How does an antibody grip a surface where lysines and arginines lie among acidic side chains and exposed backbone? Burying a polar group costs it its water, so charge and shape have to be matched together. Our target is 2-hydroxychromene-2-carboxylate isomerase from Actinomycetota, and our binder is an antibody Fv. Every structure and outcome here is a model's prediction, untested by experiment.

Target: MAATLYFDLGSPYVYLAVERLARFDLGDVRLRPVSLGALFKYTGRSSWGLGPDREGGMAEVERRAAEYGLPPVRWPEGWPGNYLRANRACVAAEEAGRLEPFVTTALRLAFVEGADLGGEEAYLEAARLVGLDPEAVRVRIEEQELKDRLREYTDAAHASGVVGVPTVQVGETLFWGDDRLEAAAAAANSSNKGEN

Starting Fv: VH: QVQLVQSGAEVKKPGSSVKVSCKVSGGTFNEYPYNWVRQAPGQGLEWMGRIDASNGYTNYAQKFQGRVTITADESTSTAYMELSSLRSEDTAVYYCARIDDYYGLGIWGQGTMVTVSS VL: DIQMTQSPSSLSASVGDRVTITCQASQDIDYDLNWYQHKPGKAPNLLISDADRLKTGVPSRFSGSGSGTHFTFTISSLQPEDIATYYCQHNPNNITVTFGQGTKLEIK

Backbone model:
Amino acid sequence: MAATLYFDLGSPYVYLAVERLARFDLGDVRLRPVSLGALFKYTGRSSWGLGPDREGGMAEVERRAAEYGLPPVRWPEGWPGNYLRANRACVAAEEAGRLEPFVTTALRLAFVEGADLGGEEAYLEAARLVGLDPEAVRVRIEEQELKDRLREYTDAAHASGVVGVPTVQVGETLFWGDDRLEAAAAAANSSNKGEN
Amino acid sequence: QVQLVQSGAEVKKPGSSVKVSCKVSGGTFNEYPYNWVRQAPGQGLEWMGRIDASNGYTNYAQKFQGRVTITADESTSTAYMELSSLRSEDTAVYYCARIDDYYGLGIWGQGTMVTVSS
Amino acid sequence: DIQMTQSPSSLSASVGDRVTITCQASQDIDYDLNWYQHKPGKAPNLLISDADRLKTGVPSRFSGSGSGTHFTFTISSLQPEDIATYYCQHNPNNITVTFGQGTKLEIK
């Protein structure tokens, strides 16, 4: 059964999940960009990165990165910021057939190199590194069709019950968190083995 | 249906404090944040702050930082806004408000007039 | 903080006129902009959420459009009961909420 990973490039937990996807038998995982800011509004939540849990949350991300064998996290200055244009760049990368390498590259620039994905320099560098034309991306992400598509992706995710990122969907079941990938893989394989 | 019922009008002296209550009925109190908005005579709407009733986290407008305290009491389903060190320019109608199923501030209390005069 | 700038600050129009009010945000806020009608002595009344989503029960002569930094609110055919002050508003859960300064609408 195909799985979908819902993500926003501003989330360090999305970085943790994306780096671990290949370790689990999830088959082909569809990556679907959403706006976490809109999901916060829909659910009445706010970012822990802006509240009193900021230091504790950052320490937990760093602990999980070490546990997973990933490089030390380097936090972008000004994190968390506004990642709407970076997430629209994911939609542009999807149109060009480069979504997976773009997402992986962008997340590493942000959380391994400390680049600010709220600034165009960082997400346009990710585009260049994966063979996209940065000027085409800069133009495309400001077009109404692309803004509308990110809105449609976000609304559809919320209608399916997605309230946060990363979330893996297998059929109608949702697995919210980078620490839920094993459970998601088990669900995907149970559906595939229902012929026994 | 959700209703927000605020405490009655108040007259206060400069330098004192006021605490306005906002009683919530007809819904789940902790499900959404509660916002406080005021309008002084001849002025526009001014957001003061909000509280997430599920975890107690607050956000305050910079103008009111240090003077405003927003709290929530789940046991009575009541949100409170306290404004200290009152001045005559704090004379205003104070509203509590919550998001509705359109995700805008669609549910409002009736407003509480606070008059600050010597 | 994000600033919301409305234009015009006031206007007069005749019954039946098309009325347009604009709102500009100091940074890209996607579709996260609402429009309110506020009449003296009453609580503000939400008309439009998320730039263009008309709340149930609001007359169809009201509409909104825009995304990013530039937003438009339109009354297609002004009615006498539309006398009010209109506000745009950005209402994020993760940062401060901002209202525009308001547009006072009067009938000639």
């Amino acid at each position: 059964m195909a799985a979908t990973l819902y993500f926003d490039l501003g989330s360090p937990y999305v970085y943790l999940a994306v780096e671990r996807l290949a370790r689990f038998d999830l088959g082909d995982v569809r990556l679907r960009p959403v706006s976490l800011g809109a999901l916060f509004k829909y659910t009445g939540r706010s970012s822990w990165g802006l509240g009193p849990d900021r230091e504790g949350g950052m320490a937990e991300v760093e602990r999980r990165a070490a546990e997973y064998g990933l490089p030390p996290v380097r936090w972008p200055e000004g994190w968390p910021g506004n990642y709407l244009r970076a997430n629209r760049a994911c939609v542009a990368a999807e149109e060009a057939g480069r979504l997976e390498p773009f997402v992986t590259t962008a997340l590493r620039l942000a959380f391994v190199e400390g680049a600010d994905l709220g600034g165009e320099e960082a997400y346009l560098e990710a585009a260049r590194l994966v063979g996209l034309d940065p000027e085409a991306v800069r133009v495309r992400i400001e077009e109404q069709e692309l803004k509308d598509r990110l809105r449609e992706y976000t609304d559809a995710a919320h209608a399916s019950g997605v309230v946060g990122v990363p979330t893996v969907q297998v059929g109608e079941t949702l697995f919210w968190g980078d620490d839920r990938l094993e459970a998601a893989a088990a669900a995907a394989n149970s559906s595939n083995k229902g012929e026994n | 249906q959700v209703q927000l019922v605020q405490s009655g009008a108040e007259v206060k002296k400069p330098g004192s404090s006021v605490k306005v209550s906002c009683k919530v009925s007809g819904g789940t109190f902790n499900e959404y944040p509660y916002n406080w908005v005021r309008q002084a005579p001849g002025q526009g709407l001014e957001w003061m702050g909000r509280i997430d009733a599920s975890n107690g986290y607050t956000n305050y407008a910079q103008k009111f930082q240090g003077r405003v305290t927003i709290t929530a009491d789940e046991s009575t389903s009541t949100a409170y806004m306290e404004l200290s060190s009152l001045r005559s320019e704090d004379t205003a109608v104070y509203y509590c408000a919550r998001i509705d199923d359109y995700y805008g501030l669609g549910i409002w209390g009736q407003g509480t007039m606070v008059t600050v005069s010597s | 903080d994000i600033q919301m700038t409305q234009s015009p600050s006031s206007l007069s129009a005749s019954v039946g006129d098309r009325v347009t009010i604009t709102c500009q945000a100091s940074q890209d806020i996607d579709y996260d902009l609402n429009w309110y009608q506020h009449k003296p002595g009453k609580a503000p009344n939400l008309l439009i959420s998320d730039a263009d989503r008309l709340k149930t029960g609001v007359p169809s002569r009201f509409s909104g459009s825009g995304s990013g930094t530039h937003f438009t609110f339109t009354i297609s055919s002004l009615q006498p009961e539309d006398i009010a002050t209109y506000y745009c508003q950005h209402n994020p859960n993760n940062i401060t909420v901002t209202f525009g300064q308001g547009t006072k609408l009067e009938i000639k």

HC and LC denote the binder's heavy and light chains, each numbered sequentially. Each design mutates the parent, the best design up to that point.

## Design 1: LC Y31R

Problem: LC Y31, in CDR-L1, hydrogen-bonds to target Q144 and D148 and packs against K147 and R151. Does Y31R tend to improve or spoil predicted binding?

Solution: It spoils it badly. The model finds no convincing pose, so we can only infer that arginine fits poorly beside target K147 and R151, both positive.

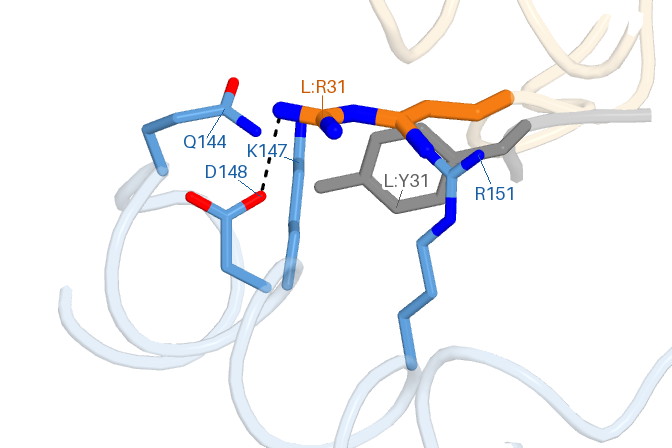
LC Y31R with target Q144, K147, D148 and R151, showing the old side chain in gray, the new in orange and the target in blue. Throughout, dashed lines are the polar contacts of just the one model drawn; the text follows the consensus of the predictions, so the two can differ.

## Design 2: LC N93D

Problem: LC N93, in CDR-L3, hydrogen-bonds to the backbone of target F40 and R45 and rests against F40 and G44. Is predicted binding tighter or looser after N93D?

Solution: Tighter, and this becomes the parent. D93 trades those contacts for packing on target L50, while LC N94 gains a hydrogen bond to the target G37 backbone, and LC R53 one to target Y42. The benefit may come from this resettling.

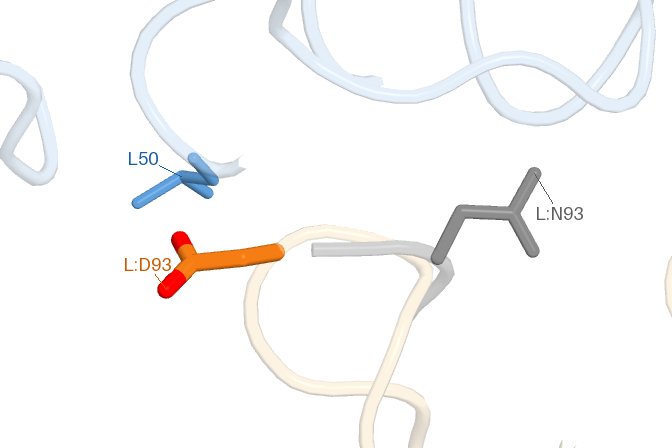
LC N93D with target L50, the old binder overlaid on the new pose.

## Design 3: LC I95L

Problem: LC I95, in CDR-L3, packs against target S46 and L50. Gain, loss or no change in predicted binding from I95L?

Solution: A large loss. Leucine only grazes target L50. Since the two side chains are isomers, shape probably matters here.

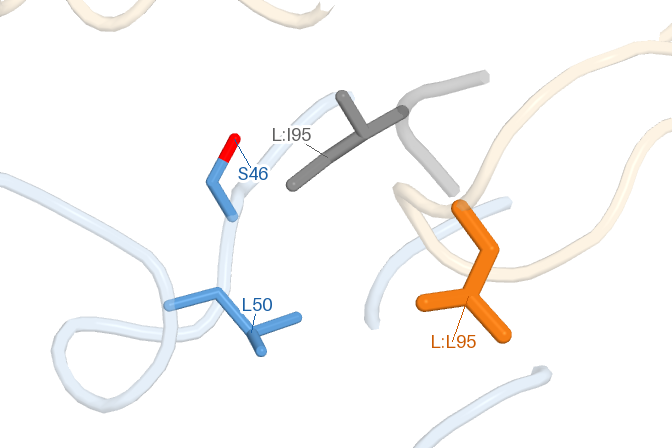
LC I95L with target S46 and L50.

## Design 4: LC D28N

Problem: LC D28, in CDR-L1, forms a salt bridge with target R88 and a backbone hydrogen bond with N82, but lies near acidic E142. Does D28N help or harm predicted binding?

Solution: It harms it greatly. The pose shifts and asparagine keeps no stable contact. Attraction to target R88 apparently outweighs repulsion from E142.

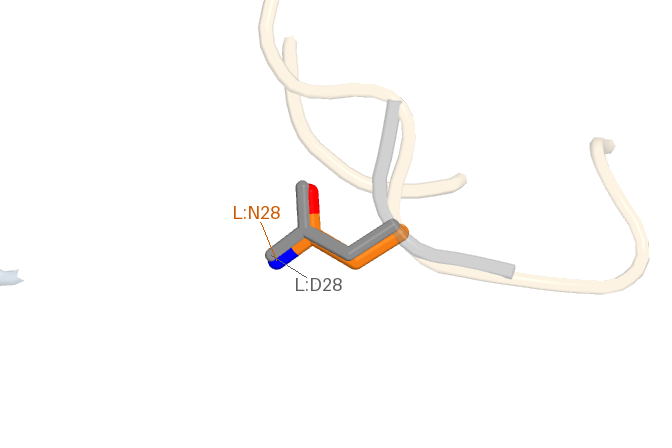
LC D28N, the old binder overlaid on the new pose, with no target residue near enough to draw.

## Design 5: HC Y103P

Problem: HC Y103, in CDR-H3, lies against target K41 and Y42. Should we expect tighter or looser binding after Y103P?

Solution: Tighter, and we carry it forward. Proline packs on the same residues, although LC D28 loses its bond to target N82. A compact ring may supply enough contact while stiffening the loop.

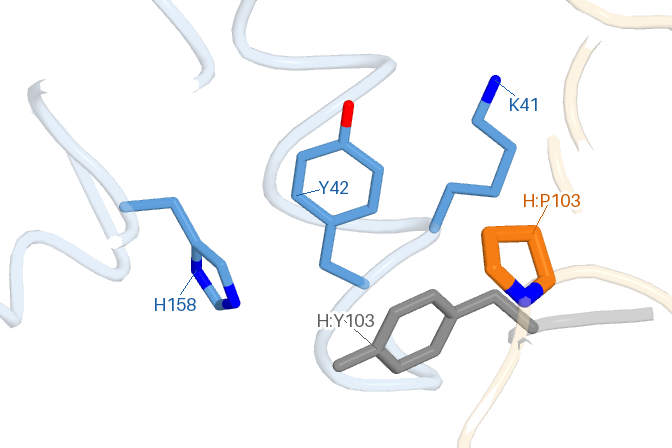
HC Y103P with target K41, Y42 and H158.

## Design 6: LC Y31V

Problem: LC Y31 still hydrogen-bonds to target Q144 and D148 and leans on K147 and R151. Is a gain, a loss or no change predicted from Y31V?

Solution: A large loss. Valine makes no lasting contact, and LC D32 stops packing on target K41. Valine seems too short to reach, and its side chain cannot hydrogen-bond.

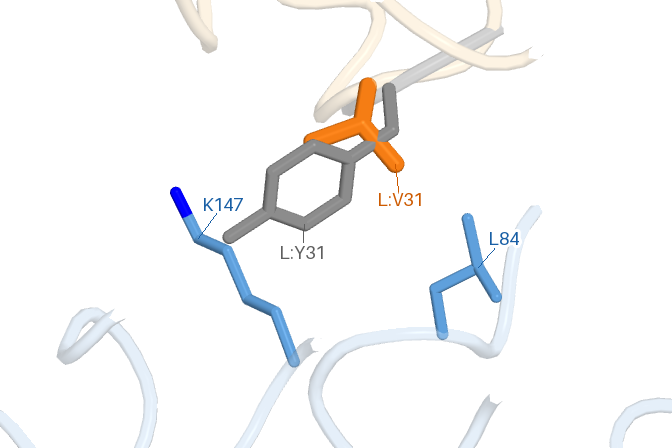
LC Y31V with target L84 and K147, the old binder overlaid on the new pose.

## Design 7: LC D30S

Problem: LC D30, in CDR-L1, packs on target L84 and pairs with R88. Does D30S improve or spoil modelled binding?

Solution: It spoils it. Serine still touches target L84, but the R88 salt bridge disappears, as does one between LC D28 and target R85. The negative charge is probably what is missed.

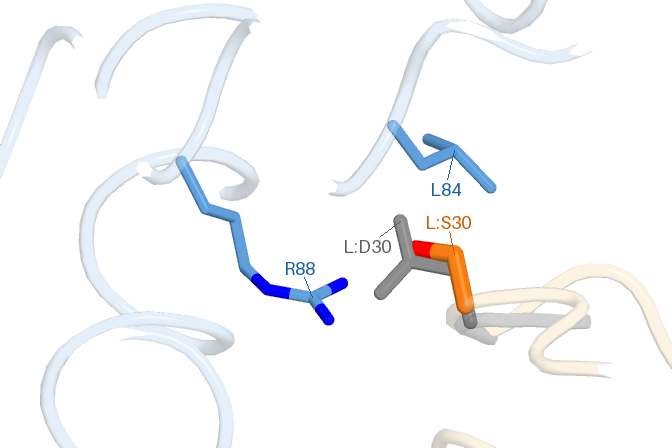
LC D30S with target L84 and R88.

## Design 8: HC Y102E

Problem: HC Y102, in CDR-H3, has no consistent contact with the target. Tighter or looser predicted binding after Y102E?

Solution: Tighter, giving a new parent. Glutamate only brushes target K41 and Y42, but HC P33 now packs on target G44, and HC I99 on target T43. LC D50 loses its salt bridge to target K41. The benefit may be indirect, through closer seating of the heavy chain.

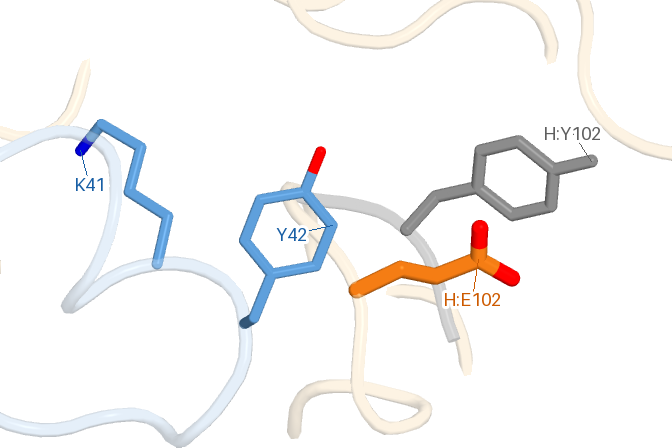
HC Y102E with target K41 and Y42.

## Design 9: LC R53Y

Problem: LC R53, in CDR-L2, forms a salt bridge with target D155 and hydrogen-bonds to Y42, yet sits near positive R151. Gain, loss or no change in computed binding from R53Y?

Solution: A large loss. In a different pose, tyrosine packs on target K147, D148 and R151 and hydrogen-bonds to D148. Arginine's links probably help fix the binder's orientation.

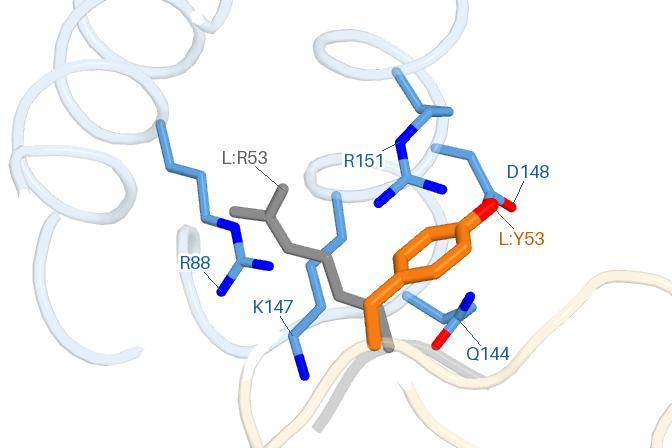
LC R53Y with target R88, Q144, K147, D148 and R151, the old binder overlaid on the new pose.

## Design 10: LC N91H

Problem: LC N91, in CDR-L3, makes only glancing contact with target K41. Is N91H predicted to improve or spoil binding?

Solution: To spoil it. Histidine's contact is just as faint. LC D50 regains its salt bridge to target K41, but LC D32 and N94 stop packing on that lysine, and LC D93 leaves target L50. The larger ring may disturb its neighbors.

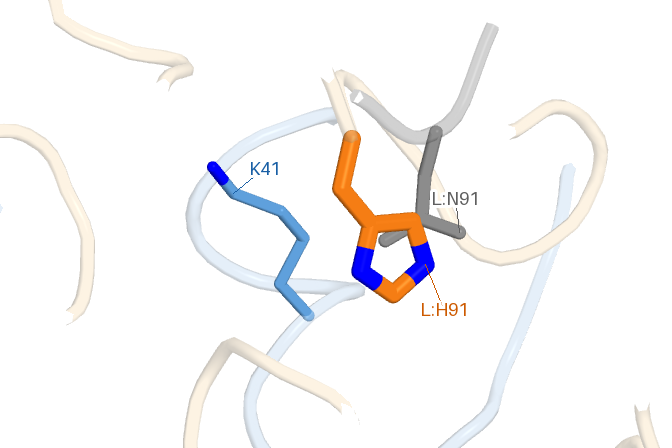
LC N91H with target K41.

## Design 11: LC N94F

Problem: LC N94, in CDR-L3, hydrogen-bonds to target K41 and the backbone of G37 and R45, and packs on K41 and S46. Is modelled binding tighter or looser after N94F?

Solution: Looser. Phenylalanine rests on target G37 and F40, but its ring cannot replace the amide's hydrogen bonds, which likely outweighs contacts gained elsewhere.

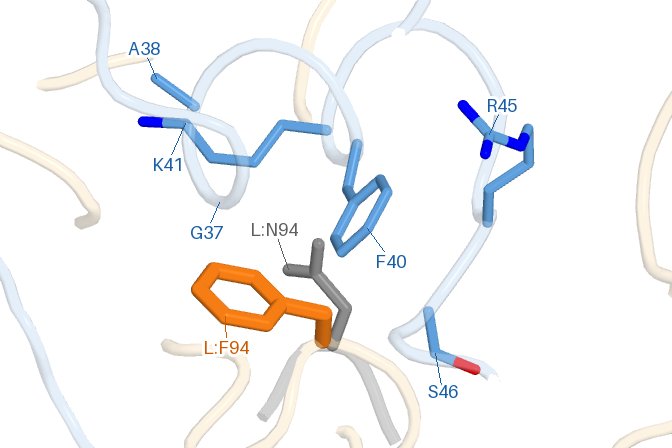
LC N94F with target G37, A38, F40, K41, R45 and S46.

## Design 12: LC Y31L

Problem: In this parent, LC Y31 hydrogen-bonds to target Q144 and D148 and packs on R151. Do we expect a gain, a loss or no change in binding from Y31L?

Solution: A loss, milder than arginine or valine caused in earlier parents. Leucine packs on target K147 and R151 without the hydrogen bonds. Tyrosine seems to suit this spot by offering both a broad face and a hydroxyl.

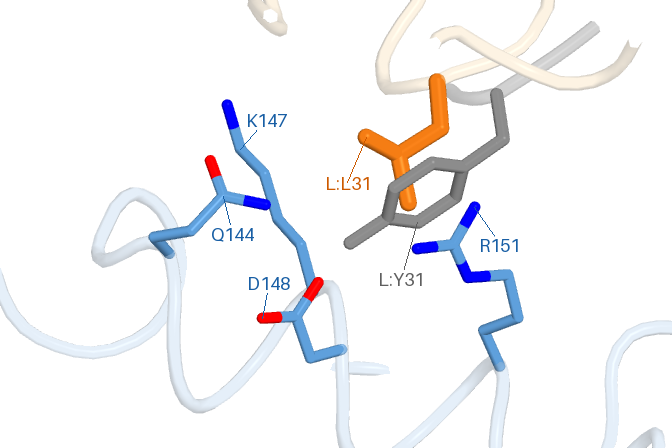
LC Y31L with target Q144, K147, D148 and R151.

## Design 13: HC P103D

Problem: HC P103 sits against target K41 and Y42. Does P103D strengthen or weaken predicted binding?

Solution: It weakens it. Aspartate packs on target K41 and forms a salt bridge with it, but leaves Y42, while HC P33 and I99 lose their packing. The new charge pair apparently cannot make up for proline's fit.

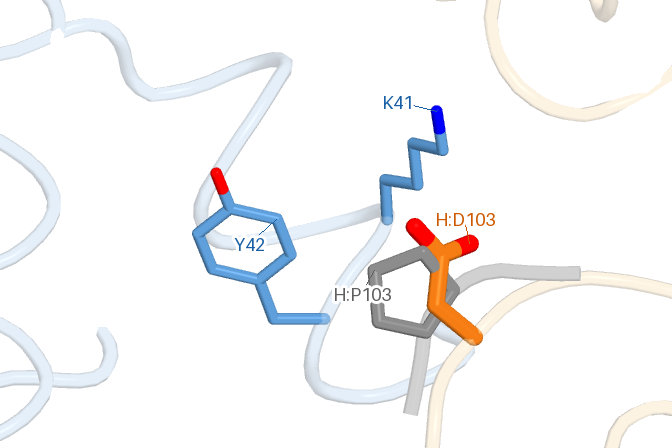
HC P103D with target K41 and Y42.

## Design 14: HC P103W

Problem: Consider again HC P103, packed on target K41 and Y42. Tighter or looser computed binding after P103W?

Solution: Much looser. Tryptophan touches the same residues, and HC I99 loses target T43. These contacts hardly explain so large a drop, but proline's lead over tyrosine, aspartate and tryptophan suggests that compact rigidity counts.

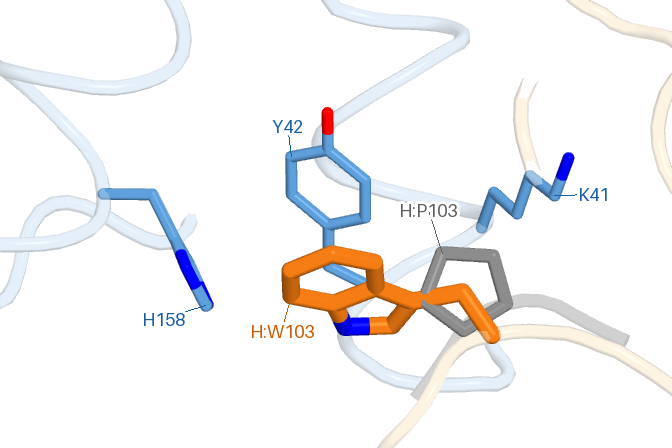
HC P103W with target K41, Y42 and H158.

## Design 15: LC D52R

Problem: LC D52, in CDR-L2, forms a salt bridge with target R151. Gain, loss or no change in predicted binding from D52R?

Solution: A large loss. Arginine scarcely reaches target D148 and R151, and LC D50 loses its backbone hydrogen bond to R151. Charge reversal presumably turns attraction into repulsion.

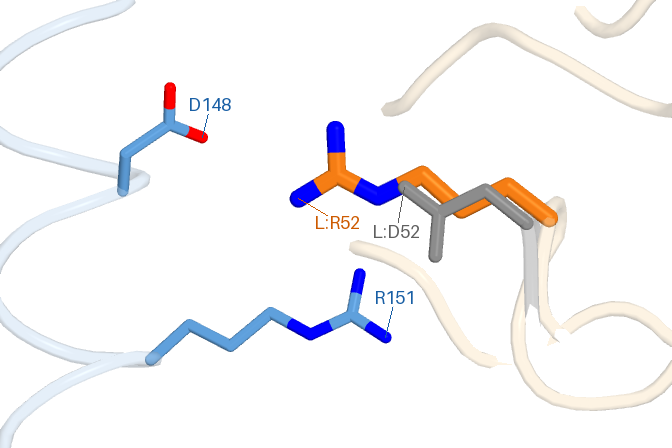
LC D52R with target D148 and R151.

## Design 16: LC I95T

Problem: LC I95 still rests on target S46 and L50. Does I95T tend to improve or spoil modelled binding?

Solution: It spoils it severely. Threonine just skims target L50, and LC D93 loses its packing there. Threonine keeps isoleucine's branching and leucine its hydrophobic bulk, so this position seems to need both.

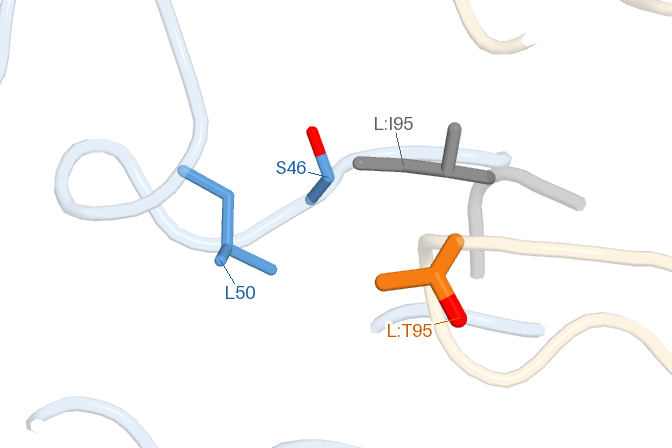
LC I95T with target S46 and L50.

## What this target wants

The best design combines LC N93D, HC Y103P and HC Y102E. It is predicted to bind far better than the start, with a confidently modelled interface.

Final Fv: VH: QVQLVQSGAEVKKPGSSVKVSCKVSGGTFNEYPYNWVRQAPGQGLEWMGRIDASNGYTNYAQKFQGRVTITADESTSTAYMELSSLRSEDTAVYYCARIDDEPGLGIWGQGTMVTVSS VL: DIQMTQSPSSLSASVGDRVTITCQASQDIDYDLNWYQHKPGKAPNLLISDADRLKTGVPSRFSGSGSGTHFTFTISSLQPEDIATYYCQHNPDNITVTFGQGTKLEIK

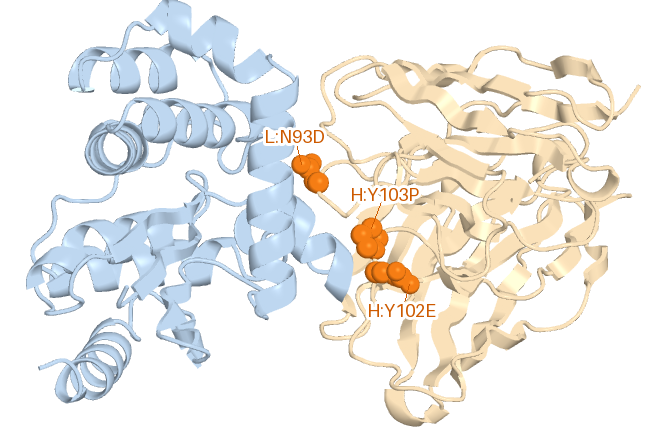
The final complex, with the target pale blue, the binder pale orange and side chains that differ from the start as orange spheres.

The predictions favor acidic side chains facing the target's arginines: LC D28 at R85 and R88, LC D30 at R88, and LC D52 at R151. They also favor LC R53 reaching target D155 and Y42, and tyrosine at LC 31 joining target Q144, D148 and R151. LC D32 pairs with target K41, although no mutation probes it.

Along the target stretch from G37 to L50, they favor aspartate at LC 93, a hydrogen-bonding amide at LC 94 and isoleucine at LC 95. In CDR-H3, they prefer compact proline at HC 103 against target K41 and Y42, with glutamate beside it at HC 102.

They argue against removing or reversing the LC charges tested, trading hydrogen bonds for hydrophobic contact at LC 31 or 94, reshaping LC 95, and adding bulk at LC 91 or HC 103. In these models, a new contact is worth little if it unseats its neighbors.